Scientist: The target is an SDR family NAD(P)-dependent oxidoreductase from Hyphomicrobiales: PAVPALPTRMSSLPWNDVMAINVTANFQLIRCMDPLLRQSDAGRAVFVTSGVAHKASAYLGPYAASKAALDALVRSWANETANTALRVNLFSPGPIRTRMRAQVFPGEDPMTLDTPDMAAEFIVPMCSPEWTETGKLYDYKARTLRTFQPPA

The starting nanobody, numbered sequentially like the target, is: QVQLVESGGGLVQAGDSLTLSCAASGRTSRIKGMGWFRQHPGKEREFVASINIKLELIYYADSVKGRFTISRDDVKNMVYLQMNSLKPEDTAVYYCAASRTFDRLEYLEYFAYWGQGTQVTVSS

This is the structural model for those sequences.
């Protein structure tokens, strides 16, 4: 199907563009926002990542690498800020009803997928003062909060 | 101030089902999670199940997984514990509890509000 447009688009994006969008931009956000968020007694940040970072799916190498790098940046920031009020976490939305996904999987019934707005409602509590974990990954598809594990 | 009132406890036979209910009243806007703990005679309270108000994060103790189901009714500020396939070792006082946090809802120290408890007795 014409679906290779997304994998082709992901694999055909220049390495520099993928890294700039997913890694460099978020690093700059962390650097700029850290002092501002520390002024709050309940600073919160949530970054959107992908299960591809862990699956390392074939033909998605640059995308997978960029999201793994993002995971590492956020985890490092969480460790640096653990003794502060700042809590920083990751959100993995999984399959979501988007135009891009419909192009990648044209035979998929979009009504079987949650909407972006539905997934976003689960990010809101992670940004509240009542959220206490840091450095964790909320896996929206599985409805679970995951801890990163070191290699065995 | 938040008040929690349990109901639905009683005496049942092994293999039976029972539903516990917990009604929350007062400043319920402070509640971000609710759960159930139980206390066997002569032992410390142990975690049974909990549920986050906003996210679909549900936690169960290993000893009750597959047999117990926690659910909530946001409109009524109620939380329920459906207990199926009850065993004599489920005999305990069951406490409803509520937390001001959205997470860490398996840990007793994160629960700020407690009910008075309801007795569940399962005879063989």
């Amino acid at each position: 199907p014409a679906v290779p447009a997304l994998p082709t688009r992901m694999s055909s994006l220049p390495w520099n563009d993928v890294m700039a969008i997913n890694v460099t931009a978020n690093f700059q956000l962390i650097r700029c926002m850290d002092p501002l968020l520390r002024q709050s007694d309940a600073g919160r940040a949530v970054f959107v990542t992908s299960g591809v970072a862990h699956k390392a799916s074939a033909y998605l190498g640059p995308y997978a690498a960029s999201k793994a790098a993002l995971d590492a940046l956020v985890r490092s920031w969480a460790n640096e800020t653990a003794n502060t009020a700042l809590r920083v976490n990751l959100f993995s939305p999984g399959p979501i009803r988007t135009r891009m996904r419909a192009q990648v999987f044209p035979g998929e019934d979009p009504m079987t997928l949650d909407t972006p707005d539905m997934a976003a409602e689960f990010i809101v509590p992670m940004c509240s003062p009542e959220w206490t974990e840091t450095g964790k990954l909320y896996d929206y598809k599985a409805r679970t909060l995951r801890t990163f594990q070191p290699p065995a | 101030q938040v008040q929690l009132v349990e109901s639905g406890g009683g005496l049942v036979q092994a293999g039976d089902s029972l539903t516990l209910s917990c009604a929350a009243s007062g400043r319920t806007s402070r509640i971000k999670g609710m759960g159930w703990f139980r206390q066997h005679p002569g032992k410390e309270r142990e975690f049974v199940a909990s549920i986050n108000i906003k996210l679909e994060l549900i936690y169960y103790a290993d000893s009750v997984k597959g047999r117990f189901t926690i659910s909530r009714d946001d409109v009524k500020n109620m939380v329920y514990l459906q207990m199926n396939s009850l065993k004599p070792e489920d005999t305990a006082v069951y406490y409803c509890a509520a937390s001001r946090t959205f997470d860490r809802l398996e840990y007793l120290e994160y629960f700020a509000y407690w009910g008075q408890g309801t007795q569940v007795t399962v005879s063989s």

Colleague: All structures and effects here are computed, not measured in experiments.

Scientist: What does L55V do in the binder's CDR2?

Colleague: L55 rests against the target's F122, P125, W131 and Y138. The swap is predicted to be neutral and is not kept. Valine retains those contacts and adds a backbone hydrogen bond to Y138, while binder L57 reaches target L145. A smaller hydrophobe apparently suffices.

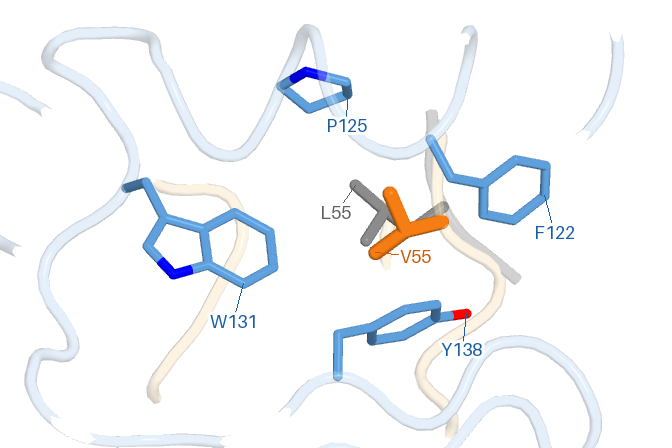
L55V beside target F122, P125, W131 and Y138, with the old side chain gray, the new one orange and target residues blue. Each close-up shows one of several predicted models, with close polar atoms joined by dashes; some don't hold up in repeat predictions, and the text doesn't count them.

Scientist: And R104Q, in CDR3?

Colleague: R104 hydrogen-bonds to target T132 and forms a salt bridge with E133. Predicted affinity decreases. The variant has no reliable placement, but losing the charge pair is a plausible cause.

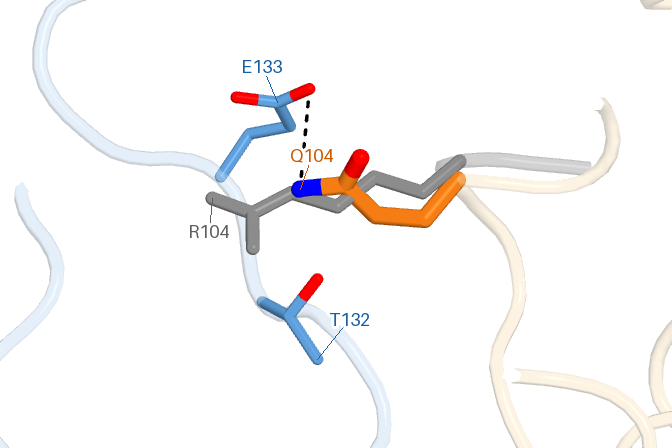
R104Q with target T132 and E133.

Scientist: How about F102R, in the same loop?

Colleague: F102 lies against target P125, E130 and W131, with a backbone-to-backbone hydrogen bond to E130. The swap is predicted to be strongly deleterious, leaving the binding mode uncertain. Proline and tryptophan probably suit an aromatic ring better than a flexible, charged chain.

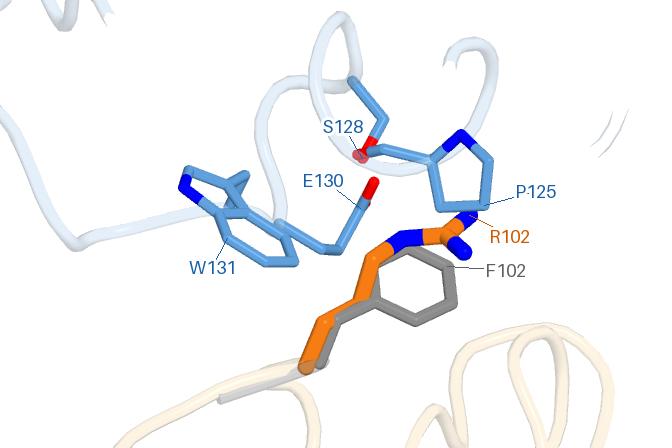
F102R overlaid on the earlier pose, with target P125, S128, E130 and W131.

Scientist: What happens with D103Q?

Colleague: D103 touches target W131 and hydrogen-bonds to T132 and the E133 backbone, though it sits near E133's like charge. Predicted affinity falls sharply, with no dependable pose. Glutamine removes the repulsion but may be too long for this spot.

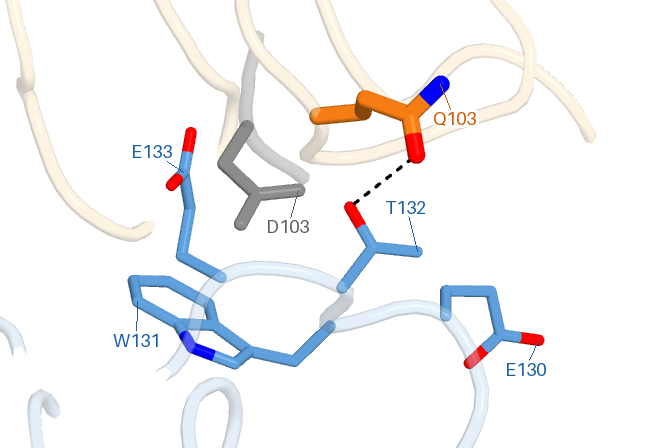
D103Q with target E130, W131, T132 and E133.

Scientist: What about Y110N, later in CDR3?

Colleague: Y110 only grazes target T132. The swap is predicted to be deleterious, and the complex is not modelled reliably. So faint a contact doesn't explain the loss.

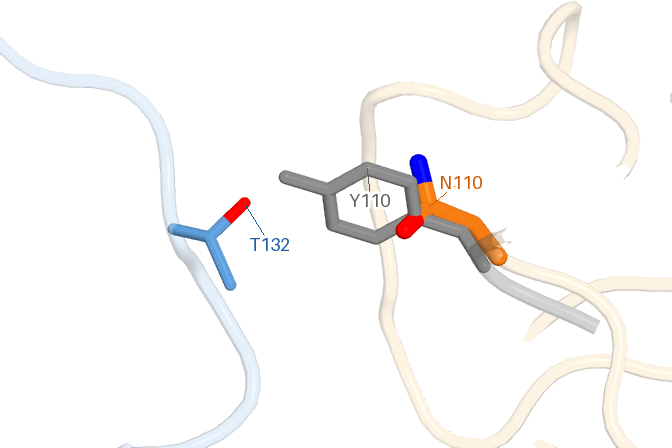
Y110N with target T132.

Scientist: Suppose we combine L57V+D103T+R104E?

Colleague: L57, in CDR2, leans on target Y138 and T144, while D103 and R104 hold T132 and E133. Predicted affinity drops steeply, and no clear arrangement emerges. Glutamate at 104 could repel E133, but the swaps can't be judged separately.

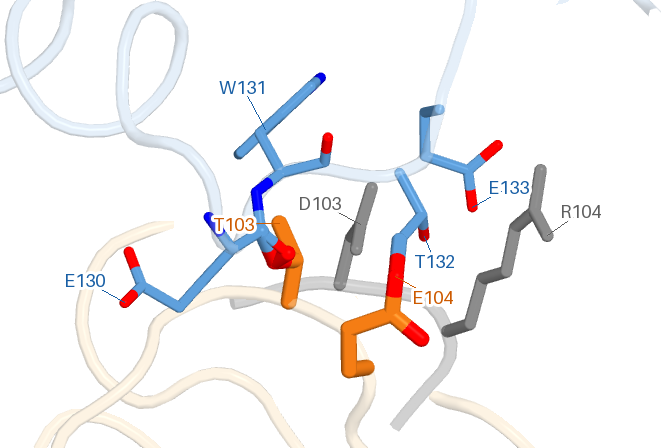
D103T+R104E with target E130, W131, T132 and E133.

Scientist: And L57E by itself?

Colleague: It replaces the leucine against Y138 and T144, on the target's strands. A large decrease in affinity is predicted. The pose is uncertain, but burying a carboxylate where a hydrophobe sat is likely costly.

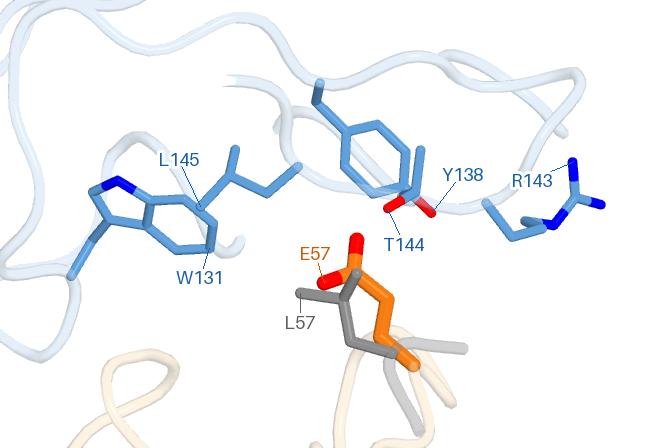
L57E overlaid on the earlier pose, with target W131, Y138, R143, T144 and L145.

Scientist: How does D103A fare?

Colleague: It trims the aspartate that bonds to target T132 and E133. This is predicted to be deleterious, though less so than glutamine, and again yields no trustworthy pose. Relieving the repulsion may not repay the lost side-chain hydrogen bonds here.

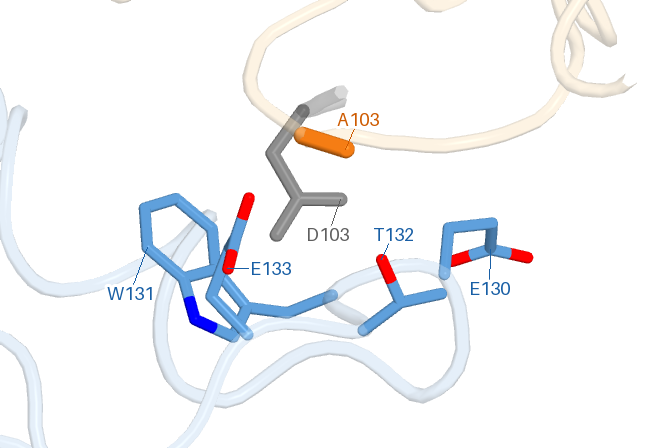
D103A with target E130, W131, T132 and E133.

Scientist: What does F102W do?

Colleague: It enlarges the ring lying against target P125, E130 and W131. Predicted affinity increases, and this becomes the working design. Tryptophan keeps those contacts and the backbone bond, and adds a hydrogen bond to target S128, although binder L55 loses its packing against Y138. The broader ring probably covers this patch better.

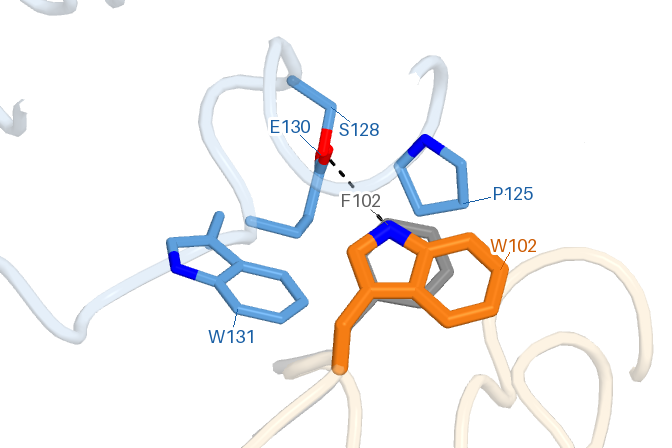
F102W with target P125, S128, E130 and W131.

Scientist: On that background, what about D103G+R104F+Y110R?

Colleague: Beforehand, D103 bonds to target T132 and E133, R104 pairs with E133, and Y110 skims T132. The combination is predicted to be beneficial and is carried forward. G103 makes little contact. F104 lies against target E133, K136, L145 and T147 and forms a backbone hydrogen bond to E133, while R110 takes over the salt bridge. Binder T101 gains contact with E130, but W102's bond to S128 and binder K54's contact with P125 disappear. The loop seems to gain nonpolar contact while keeping its charge pair, though no single swap can be credited.

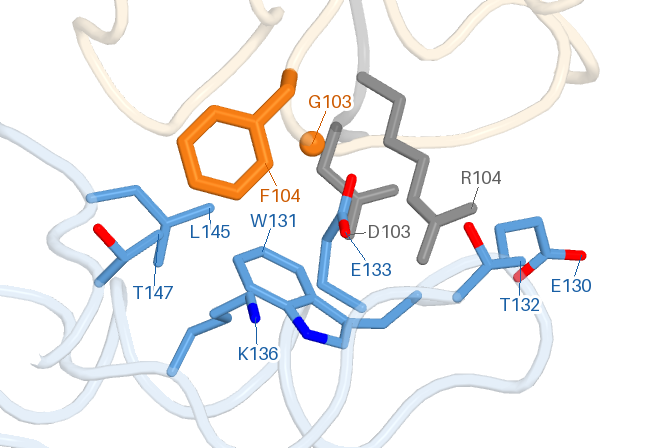
D103G+R104F with target E130, W131, T132, E133, K136, L145 and T147.

Scientist: What does L55V do in this setting?

Colleague: L55 now touches target F122, P125 and W131, with a backbone hydrogen bond to Y138. This time predicted affinity rises, so valine joins the working design. Its contacts match leucine's and don't explain the gain. A swap's effect can evidently depend on the rest of the binder.

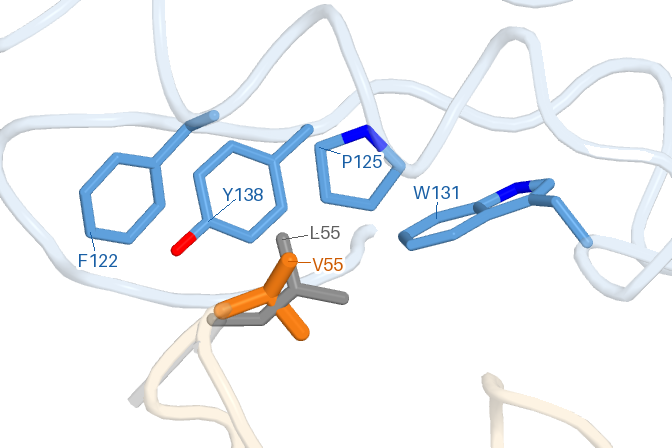
L55V with target F122, P125, W131 and Y138.

Scientist: And K32W+E56D+F104Y?

Colleague: K32, in CDR1, contacts target E130. E56, in CDR2, touches F122 and forms a salt bridge with R143, and F104 sits by K136, L145 and T147. Together the swaps are predicted to be highly deleterious, with no credible pose. A shorter acid might miss R143, or either new ring might fit poorly, but the cause is unresolved.

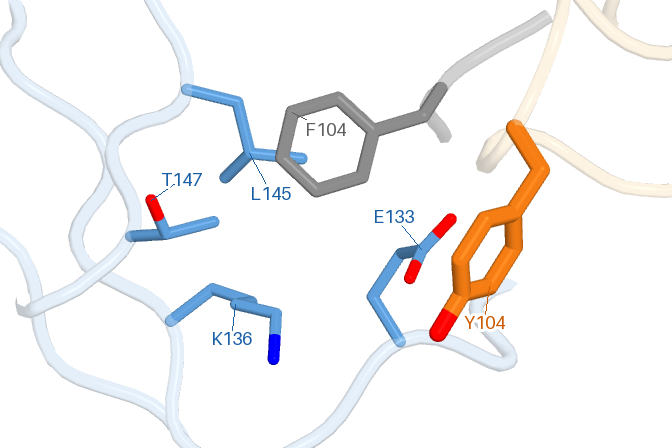
F104Y overlaid on the earlier pose, with target E133, K136, L145 and T147.

Scientist: How about K32R+L57V+T101N?

Colleague: K32 meets target E130, L57 now spans Y138, T144 and L145, and T101, in CDR3, touches E130 and T132. Predicted affinity decreases greatly. With the placement in doubt and the swaps made together, none can be singled out.

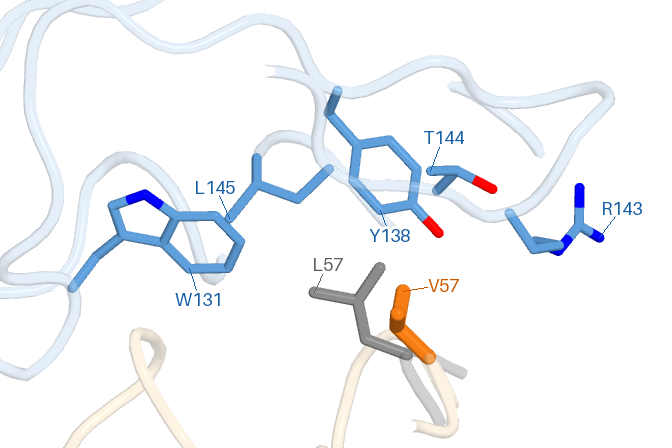
L57V overlaid on the earlier pose, with target W131, Y138, R143, T144 and L145.

Scientist: What if L57V comes alone?

Colleague: That shortens only the side chain against Y138, T144 and L145. It is predicted to be strongly deleterious. Valine keeps Y138 and T144 but misses L145, while binder E56 loses packing against R143 and T101 against E130. Leucine's reach seems important, and this swap could account for the previous variant's loss.

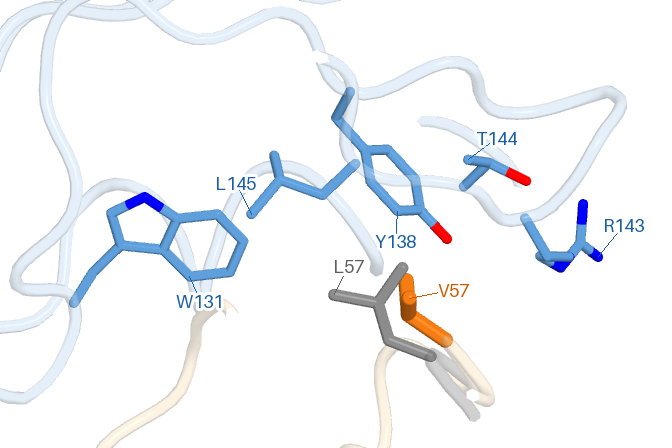
L57V with target W131, Y138, R143, T144 and L145.

Scientist: What about R110I?

Colleague: R110 forms the salt bridge with target E133. Predicted affinity declines sharply, and the pose becomes unreliable. Isoleucine can't pair with the glutamate, which probably matters now that position 104 is uncharged.

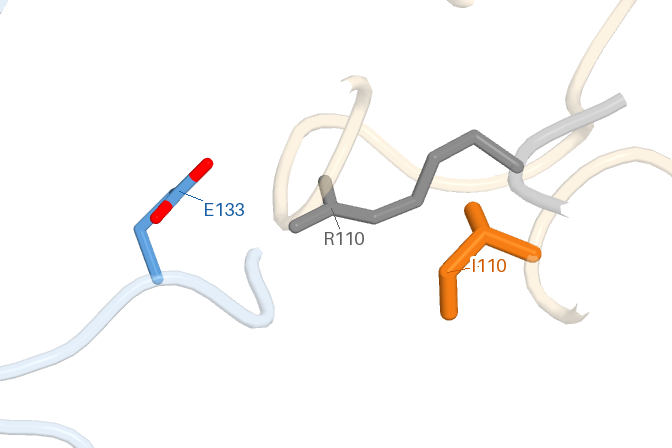
R110I with target E133.

Scientist: And Y59I+R100Y+G103R?

Colleague: All are light contacts: Y59, in CDR2, with target L145, R100, in CDR3, with E130, and G103 with E133 and L145. The predicted result is a large loss of affinity, without a settled binding mode. Arginine might crowd position 103, but this variant can't isolate that.

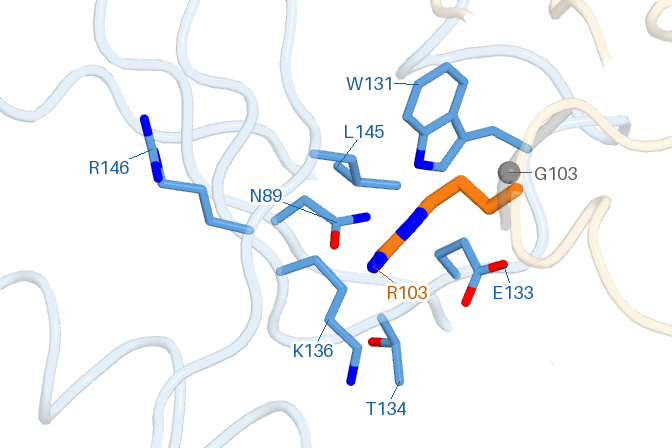
G103R overlaid on the earlier pose, with target N89, W131, E133, T134, K136, L145 and R146.

Scientist: How does G103S fare?

Colleague: It adds a small side chain where glycine brushes target E133 and L145. This is predicted to be very deleterious, with no dependable pose. The remodelled loop may need glycine's tight fit or unusual backbone angles.

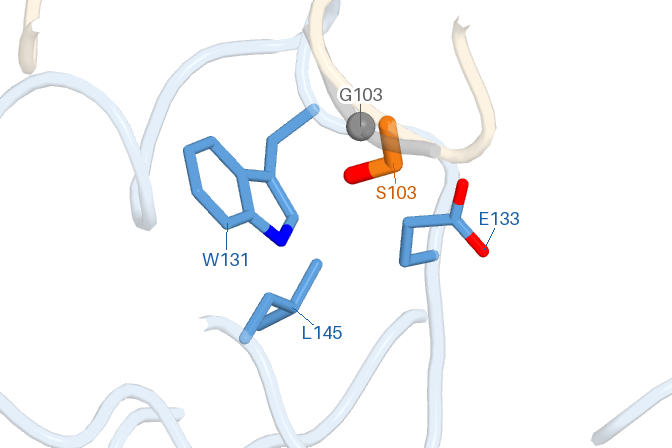
G103S overlaid on the earlier pose, with target W131, E133 and L145.

Scientist: And R100Y on its own?

Colleague: R100 is in marginal contact with target E130. Predicted affinity is essentially unchanged, and the working design stays. Tyrosine's contact is equally faint, though T101 loses its packing against E130. The combined variant's loss therefore probably came from Y59I, G103R or both.

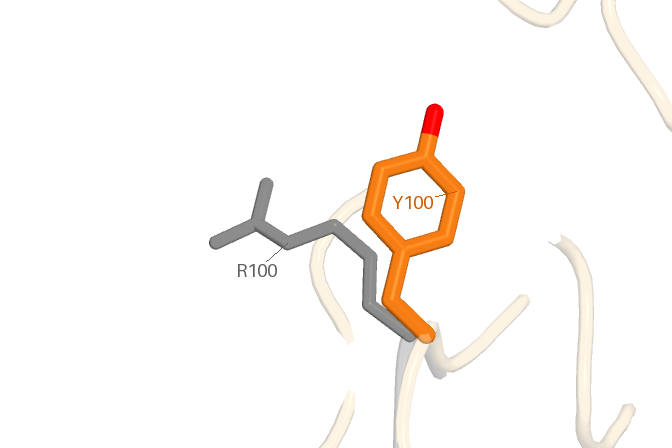
R100Y, with no target residue close enough to draw.

Scientist: Which design comes out best overall?

Colleague: The one carrying L55V+F102W+D103G+R104F+Y110R, with a confidently modelled interface and much higher predicted affinity than the start: QVQLVESGGGLVQAGDSLTLSCAASGRTSRIKGMGWFRQHPGKEREFVASINIKVELIYYADSVKGRFTISRDDVKNMVYLQMNSLKPEDTAVYYCAASRTWGFLEYLERFAYWGQGTQVTVSS

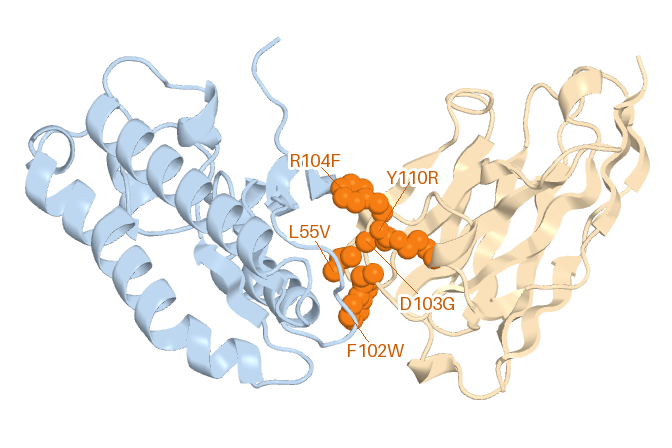
The final complex, with the target pale blue, the binder pale orange and side chains differing from the start as orange spheres.

Scientist: So what does this target want from a binder?

Colleague: The predictions favor hydrophobic contacts flanked by charge pairs. In CDR2, that means a compact valine at 55 against the target's helical F122 and P125 and nearby W131, and leucine at 57 reaching strand residues Y138, T144 and L145. E56 pairs with target R143, though it is never changed alone.

In CDR3, they favor tryptophan at 102 against P125 and W131, with its backbone bonded to E130. They also favor, as a set, glycine at 103, phenylalanine at 104 beside K136, L145 and T147, and arginine at 110 paired with E133. Binder K32 and T101 add contacts around E130, while position 100 tolerates tyrosine.

They disfavor shortening or charging 57, putting arginine at 102, adding even a serine side chain at 103 in the final loop, and leaving the target's E133 without a positive partner.